# Substitutions in a minibinder against ThiC

The target is the bacterial thiamin biosynthesis protein ThiC, possibly a single domain of it.

Target sequence: MRTQWVAKRRGQSNVSQMHYARQGLITEEMDYVAKREGLPPELIREEVARGRMIIPANINHPNLEPMCIGIASKCKVNANIGASPNSSDLDEEVAKLNLAVKYGADTVMDLSTGGGDLDTIRSAIIKASSVPIGTVPIYQAMESVHGNMDKLCADDFLHIIEKHAQQGVTI

Starting binder sequence: HLTRYDYAKEFVDEILQMFKDNKASTEDRIEFLQKLSLPFARYLTNEDEMEHDFTFKGQNYRLSVEDGEFTLVNLDS

Predicted complex (target, then binder):
């Protein structure tokens, strides 16, 4: 969906929706979201420019359908996956994602923090998803310091946030 | 010259020290840092001028960044 829109932005140094909104531009994503919300596109642009609305647009999430989160928009439903200690199988997690979206989730949080191959499972979840995928980086960071919050450093937290963003996490 | 990561690290180090100085509970530290994960993800992926409002323990906060300088304000105080 977004492939042609992303391609024409190639070579620009800042391709964030906020950057474009602050330039006075209404992107294709903003138009799409405006139609979904039943809101004027200029209102969408204004809310994004002011930081009161977020349009997830991570280029590393290829199947993402444009949507927004913000006070001016419709209420969104979030579902959690990965909370069960028995959910380490890739196919099982993708099935949970698909079921959550089928029953109306607008966003999905992956709560997985340990066990298995988290990077592989998370990548499969993101690849399969049309909705934004969120994570809880502090939960994974606490694992790396064995629950000792006083030993947590900034790198423990920020490295995980950076990794998740590179994998396509948007919330 | 500092990278975006370096600017974020400086600010997070200040928050972590503030938690220690104020003897914040483990639960409060986790909840607060989770509120920051989205704005830092956005900053690390190249959103230069960002404001992010959030609620923590019934108070409204604004995190903003401009030219690598982070500001955290309690809007209710």
């Amino acid at each position: 969906m977004r492939t042609q829109w992303v391609a024409k932005r190639r070579g620009q140094s800042n391709v964030s929706q906020m950057h474009y909104a602050r330039q006075g531009l209404i992107t294709e994503e903003m138009d799409y979201v405006a139609k979904r919300e039943g809101l004027p596109p200029e209102l969408i642009r204004e809310e994004v420019a002011r930081g009161r609305m977020i349009i997830p647009a991570n280029i590393n999430h290829p199947n993402l359908e444009p949507m927004c989160i913000g006070i001016a928009s419709k209420c969104k439903v979030n579902a959690n996956i990965g909370a069960s200690p028995n959910s380490s199988d890739l196919d099982e997690e993708v099935a949970k994602l698909n079921l959550a979206v089928k029953y109306g989730a607008d966003t999905v949080m992956d709560l997985s923090t340990g066990g298995g191959d988290l990077d592989t499972i998370r990548s499969a979840i993101i690849k399969a998803s049309s909705v934004p995928i969120g994570t809880v980086p502090i939960y994974q960071a606490m694992e790396s310091v064995h629950g000792n919050m006083d030993k947590l450093c900034a790198d423990d937290f920020l490295h995980i946030i950076e990794k998740h963003a590179q994998q396509g996490v948007t919330i | 010259h500092l990278t975006r990561y370096d600017y974020a690290k400086e600010f997070v180090d200040e928050i972590l020290q503030m938690f220690k100085d104020n003897k914040a509970s483990t639960e409060d530290r986790i909840e607060f840092l989770q509120k920051l994960s989205l704005p830092f993800a956005r900053y690390l992926t190249n959103e230069d001028e960002m404001e992010h409002d959030f609620t923590f323990k019934g108070q409204n906060y604004r995190l903003s960044v401009e030219d690598g300088e982070f500001t955290l304000v309690n809007l209710d105080s």

All structures and outcomes here are computed, with each effect judged by comparing predicted interfaces rather than by measurement.

## Trial 1: Arg42 to Phe

Phenylalanine in place of Arg42, in the binder's second helix, is predicted to be neutral. The arginine rests against the target's Ile54, whereas the ring only grazes it. A more hydrophobic side chain probably offers little unless it reaches the surface it could cover.

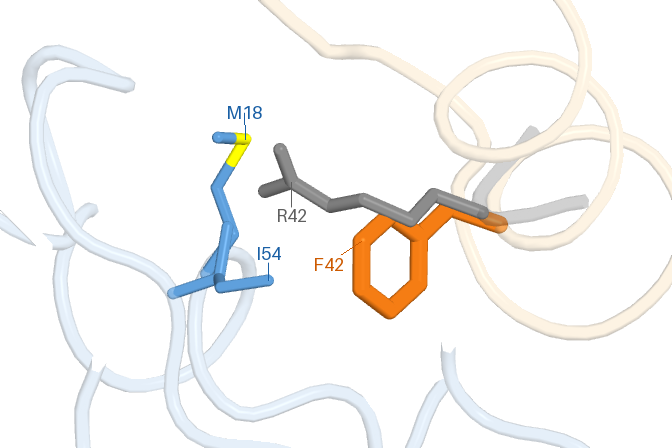
Phenylalanine in place of binder Arg42, with the old side chain gray, the new one orange, and target Met18 and Ile54 blue. In every panel, a dashed line is a polar contact in that particular model; the text counts only contacts that most of the models share.

## Trial 2: Tyr5 to Arg

With arginine in place of Tyr5, in the first helix, the binder ranks level with the running best. Tyrosine hydrogen-bonds to the target's Asp155 and His159 and lies against Leu158 and His159. Arginine keeps the Leu158 contact and forms salt bridges with Asp155 and Glu162. Meanwhile, binder Lys9 loses its bridge to target Asp155 and binder Ile30 leaves target Met142, so gains and losses may cancel.

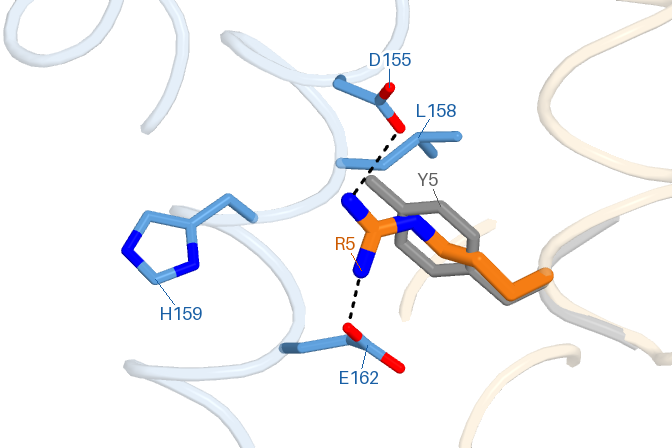
Arginine in place of binder Tyr5, with target Asp155, Leu158, His159 and Glu162.

## Trial 3: Tyr5 to Met

Methionine in place of the binder's Tyr5 leaves predicted affinity essentially unchanged. The hydrogen bonds disappear, but the flexible chain lies along the target's Leu158, His159 and Glu162, and binder Lys9 also reaches Leu158. Nonpolar contact appears able to stand in for the polar bonds.

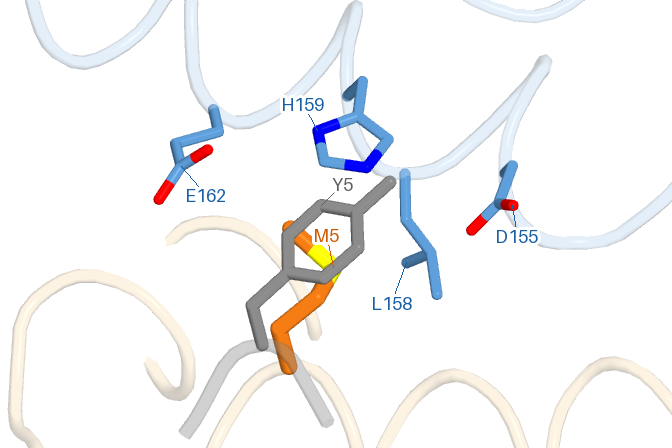
Methionine in place of binder Tyr5, with target Asp155, Leu158, His159 and Glu162.

## Trial 4: Lys20 to Leu

Leucine in place of Lys20, in the binder's first helix, is predicted to be neutral. Both side chains touch the target's Asp150, but only lysine can hydrogen-bond to its backbone. That bond seems to contribute little.

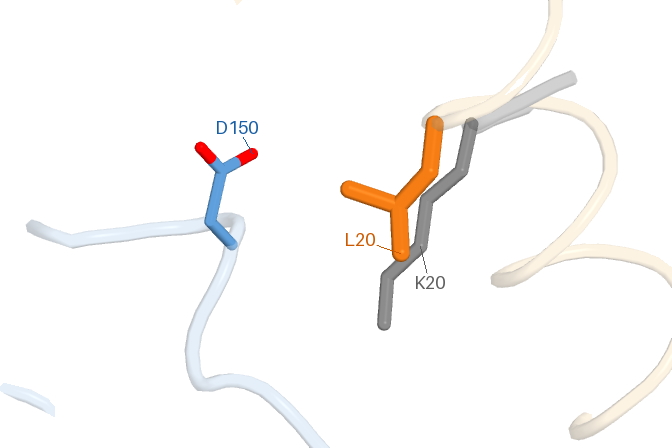
Leucine in place of binder Lys20, with target Asp150.

## Trial 5: Asn46 to Phe

Phenylalanine in place of Asn46, in the loop after the binder's second helix, ranks about even with the running best. A backbone hydrogen bond to the target's Asn14 gives way to ring contacts with Asn58 and Ile59. Binder Glu49 now bonds to Asn14 through its backbone, binder Glu51 pairs with target Arg22, and binder Phe40 meets target Ile161. The region apparently trades one set of contacts for a comparable one.

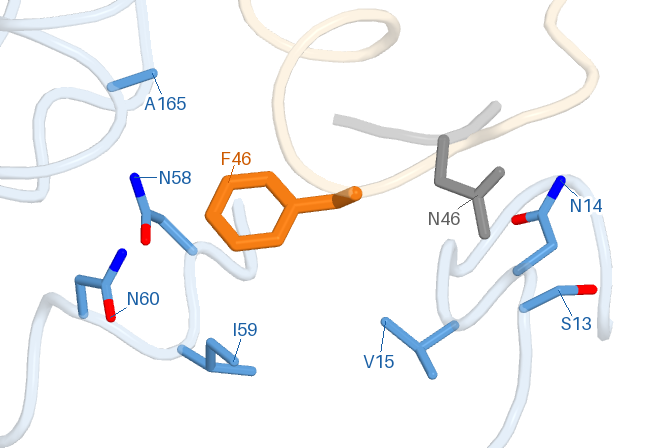
Phenylalanine in place of binder Asn46, with target residues including Asn14, Asn58 and Ile59.

## Trial 6: Asp13 to Glu

Glutamate in place of Asp13, in the binder's first helix, is not expected to alter affinity. The longer acid, like the shorter, only brushes the target's Ala154. Binder Phe40 picks up a contact with target Phe157, without evident benefit.

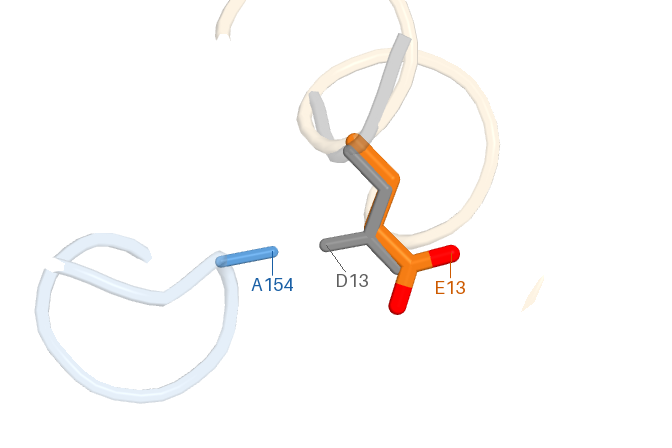
Glutamate in place of binder Asp13, with target Ala154.

## Trial 7: Gln34 to Asn

Predicted affinity holds steady with asparagine in place of Gln34, in the binder's second helix. The shorter amide still touches the target's Val136 but loses the hydrogen bond to the backbone of Thr135, which suggests that this bond is dispensable.

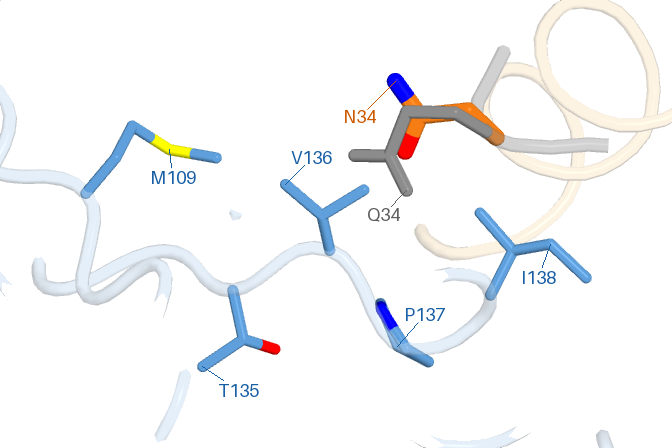
Asparagine in place of binder Gln34, with target residues including Thr135, Val136 and Pro137.

## Trial 8: Leu38 to Met

Methionine in place of Leu38, in the binder's second helix, is predicted to be neutral. Leucine sits against the target's Ile171, and methionine reaches both Ile171 and Ile54. Binder Phe40 also gains target Ile161, and binder Glu51 bridges to target Arg22. These additions bring no net advantage, and either aliphatic chain seems to suit the isoleucines.

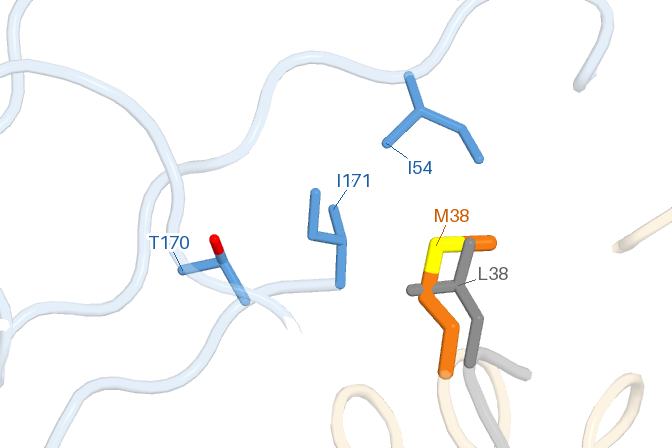
Methionine in place of binder Leu38, with target Ile54, Thr170 and Ile171.

## Trial 9: Asp13 to Ile

With isoleucine in place of the binder's Asp13, the ranking stays about the same. Contact with the target's Ala154 remains marginal, and binder Phe40 again gains target Phe157. Acidic and hydrophobic residues fare alike, probably because this position lies at the rim of the interface.

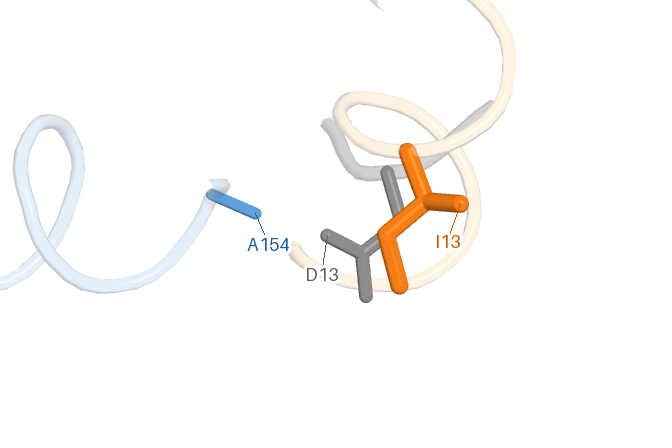
Isoleucine in place of binder Asp13, with target Ala154.

## Trial 10: Arg29 to Lys

Lysine in place of Arg29, in the binder's second helix, has no clear effect on predicted affinity. It keeps arginine's contact with the target's Met149 but loses the salt bridge to Asp150, from which binder Lys20 also disengages. New contacts from binder Leu33 to target Met149 and binder Phe40 to target Phe157 may compensate, or the bonds to Asp150 may simply matter little.

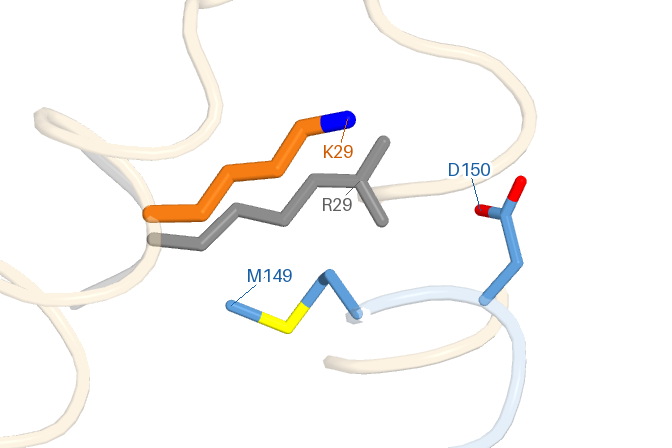
Lysine in place of binder Arg29, with target Met149 and Asp150.

## Trial 11: Tyr5 to Phe

Phenylalanine in place of the binder's Tyr5 is predicted to be neutral. Without the hydroxyl, the ring makes no hydrogen bonds but still lies against the target's Asp155, Leu158 and His159. Binder Lys9 loses its salt bridge to Asp155. Every residue tried at position 5 covers Leu158, which may be what counts. The starting design remains the running best.

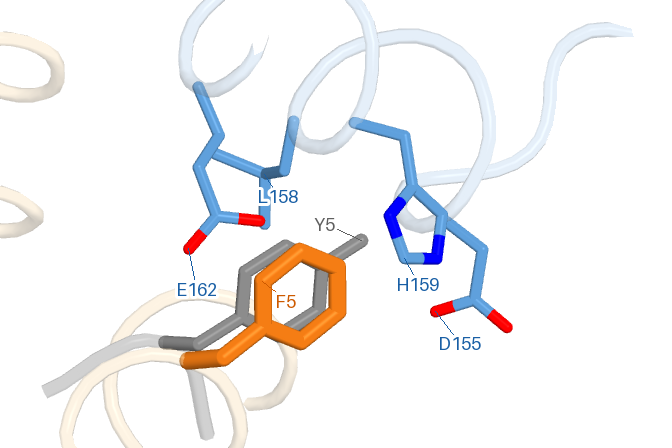
Phenylalanine in place of binder Tyr5, with target Asp155, Leu158, His159 and Glu162.

## Trial 12: Glu49 to Arg

With arginine in place of Glu49, in the binder's first strand, predicted affinity increases. Glutamate forms a salt bridge with the target's Arg22, whereas arginine lies against that residue, bringing like charges close together. Charge alone would predict a loss.

Elsewhere, binder Val12 and Phe40 gain target Phe157 and binder Tyr5 gains target Glu162, while binder Glu47 leaves target Ser16. Contact along the long arginine chain and a better seating of the helices may outweigh the repulsion, although the Phe40 contact has appeared before without benefit. Arg49 is carried forward into the running best.

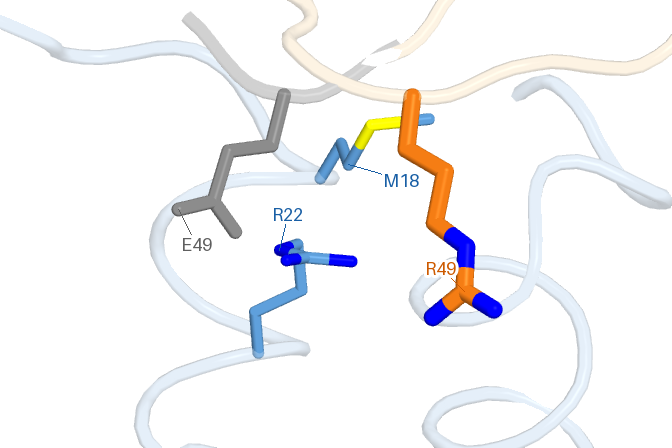
Arginine in place of binder Glu49, with target Met18 and Arg22.

## Trial 13: Asn46 to Gln

Glutamine in place of the binder's loop residue Asn46 is predicted to be deleterious. In the running best, the asparagine hydrogen-bonds to the backbone of the target's Ser13, while its own backbone bonds to Asn14 and Ser16. Glutamine merely skims this region. Binder Tyr5 also loses target His159 and binder Val12 loses target Phe157, and new contacts from binder Glu47 and Phe40 do not make up the difference.

Phenylalanine was tolerated here in the starting design, where it found other partners. Glutamine may suffer because it gives up the bonds without a firm contact of its own.

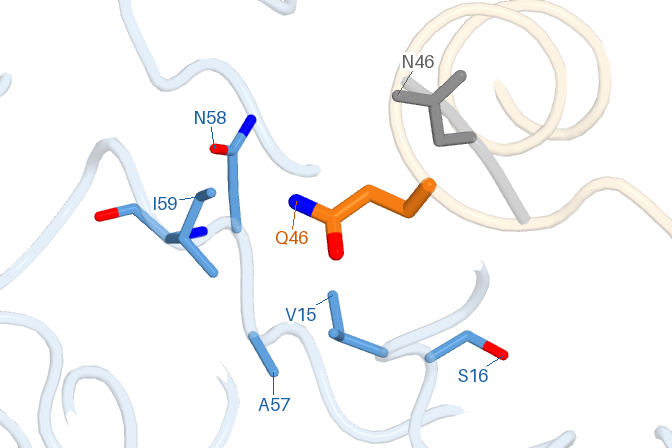
Glutamine in place of binder Asn46, with the old binder laid onto the new pose and target Val15, Ser16, Ala57, Asn58 and Ile59 drawn.

## Trial 14: Arg49 to Asp

Aspartate in place of the binder's Arg49 ranks lower than the running best. Although its charge complements the target's Arg22, the short side chain hardly reaches it. Binder Val12 and Phe40 lose target Phe157, and binder Asn46 loses its backbone bond to target Asn14. Arginine outranks both acids at this position, suggesting that reach and packing matter more than opposite charge.

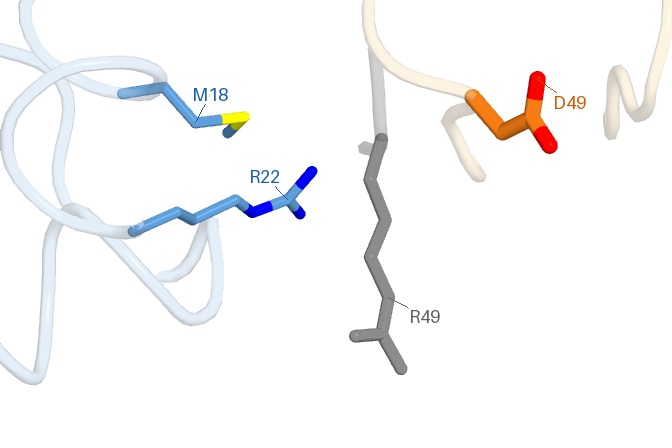
Aspartate in place of binder Arg49, with target Met18 and Arg22.

## Trial 15: Ala41 to Ile

Isoleucine in place of Ala41, in the binder's second helix, is expected to enhance affinity. Alanine scarcely meets the target's Ile161, while isoleucine nestles against Ile161, Ala165, Val169 and Thr170, and binder Phe40 joins it on Ile161. The branched chain probably fills a largely nonpolar space that the methyl group leaves open. Binder Lys9 loses target Ala154 and binder Thr26 loses target Met149, apparently at lesser cost. Ile41 joins Arg49 in the running best.

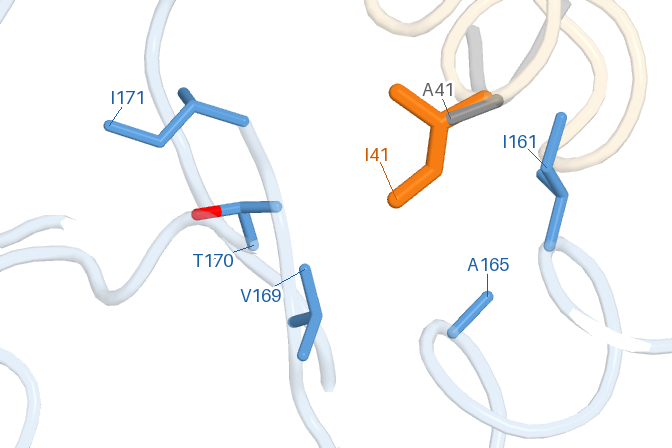
Isoleucine in place of binder Ala41, with target Ile161, Ala165, Val169, Thr170 and Ile171.

## Trial 16: Leu38 to Phe

Predicted affinity decreases sharply with phenylalanine in place of the binder's Leu38. Both residues contact the target's Ile54 and Ile171, and binder Lys20 even regains its hydrogen bond to target Asp150, so the contacts do not explain the drop. Since flexible methionine was tolerated in the starting design, the rigid ring may be the wrong shape for this space, one helical turn from binder Ile41.

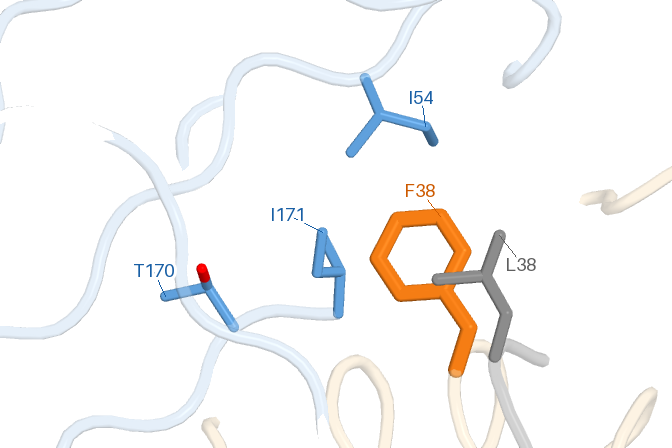
Phenylalanine in place of binder Leu38, with target Ile54, Thr170 and Ile171.

## Trial 17: Asp48 to Asn

Asparagine in place of Asp48, in the binder's loop, is expected to reduce affinity. Aspartate lies just within reach of the target's Met18 and Arg22, and asparagine is similarly peripheral to Asn14 and Met18. Binder Lys20 and Thr26 regain target Asp150 and Met149, respectively, to no avail. The contacts give no clear cause, though the negative charge may help offset the nearby binder Arg49 and target Arg22.

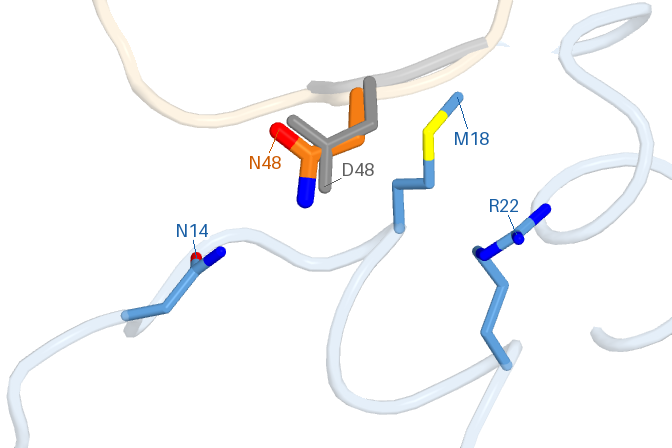
Asparagine in place of binder Asp48, with target Asn14, Met18 and Arg22.

## Trial 18: Thr45 to Ala

The design with alanine in place of Thr45, at the end of the binder's second helix, ranks lower. Threonine lightly touches the target's Ser16 and Ala165, and alanine retains only the slight contact with Ser16. Binder Leu44 also loses target Ile161, while binder Lys9 and Lys20 regain target Ala154 and Asp150, respectively. Threonine may help support the packing around Ile161.

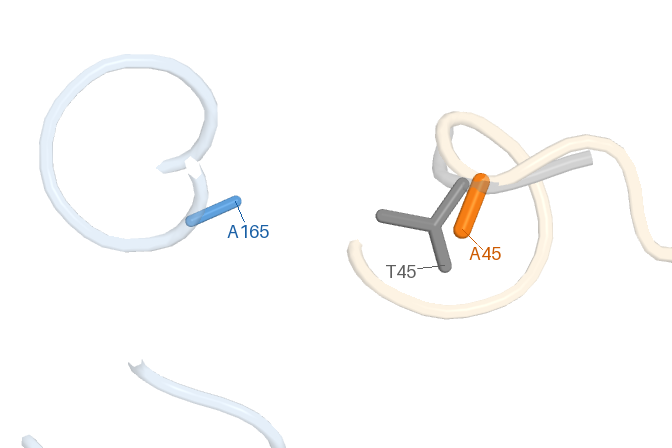
Alanine in place of binder Thr45, with target Ala165.

## What this target wants from a binder

The best design overall has isoleucine in place of Ala41 and arginine in place of Glu49. It ranks far higher than the starting design, and its interface is predicted with confidence.

Final binder sequence: HLTRYDYAKEFVDEILQMFKDNKASTEDRIEFLQKLSLPFIRYLTNEDRMEHDFTFKGQNYRLSVEDGEFTLVNLDS

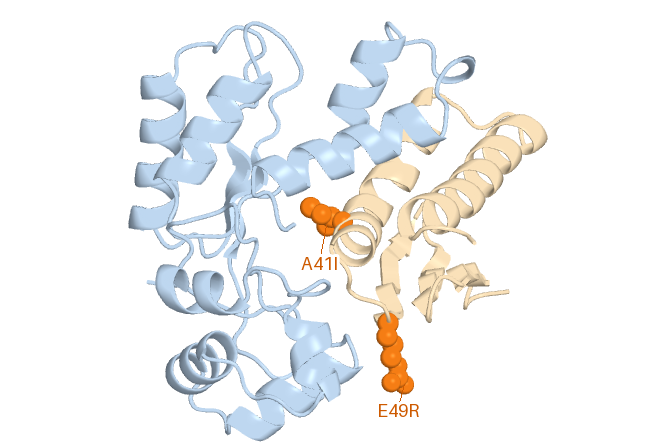
The final complex, with the target pale blue, the binder pale orange, and side chains that differ from the start as orange spheres.

The predictions favor a broad hydrophobic face formed by the binder's helices. Binder Tyr5, Ala8, Val12 and Phe40 surround target Leu158, while binder Leu16, Ile30 and Leu33 cover the patch containing target Ile138, Leu152 and Phe157. Of these binder positions, only 5 was varied, and it accepts several large side chains. Position 41 benefits from a branched aliphatic residue against target Ile161, Ala165 and Val169. Position 38, facing target Ile54 and Ile171, suits leucine or, in the starting design, methionine.

Beyond that face, the predictions favor keeping binder Thr45, Asn46 and Asp48, with a long arginine at position 49 against target Met18 and Arg22. They argue against phenylalanine at 38, alanine at 45, glutamine at 46, asparagine at 48 and a return to an acid at 49. The substitutions tried at binder positions 13, 20, 29, 34 and 42 make little difference. On this surface, filling nonpolar space with a side chain of the right shape appears more useful than adding a salt bridge or hydrogen bond.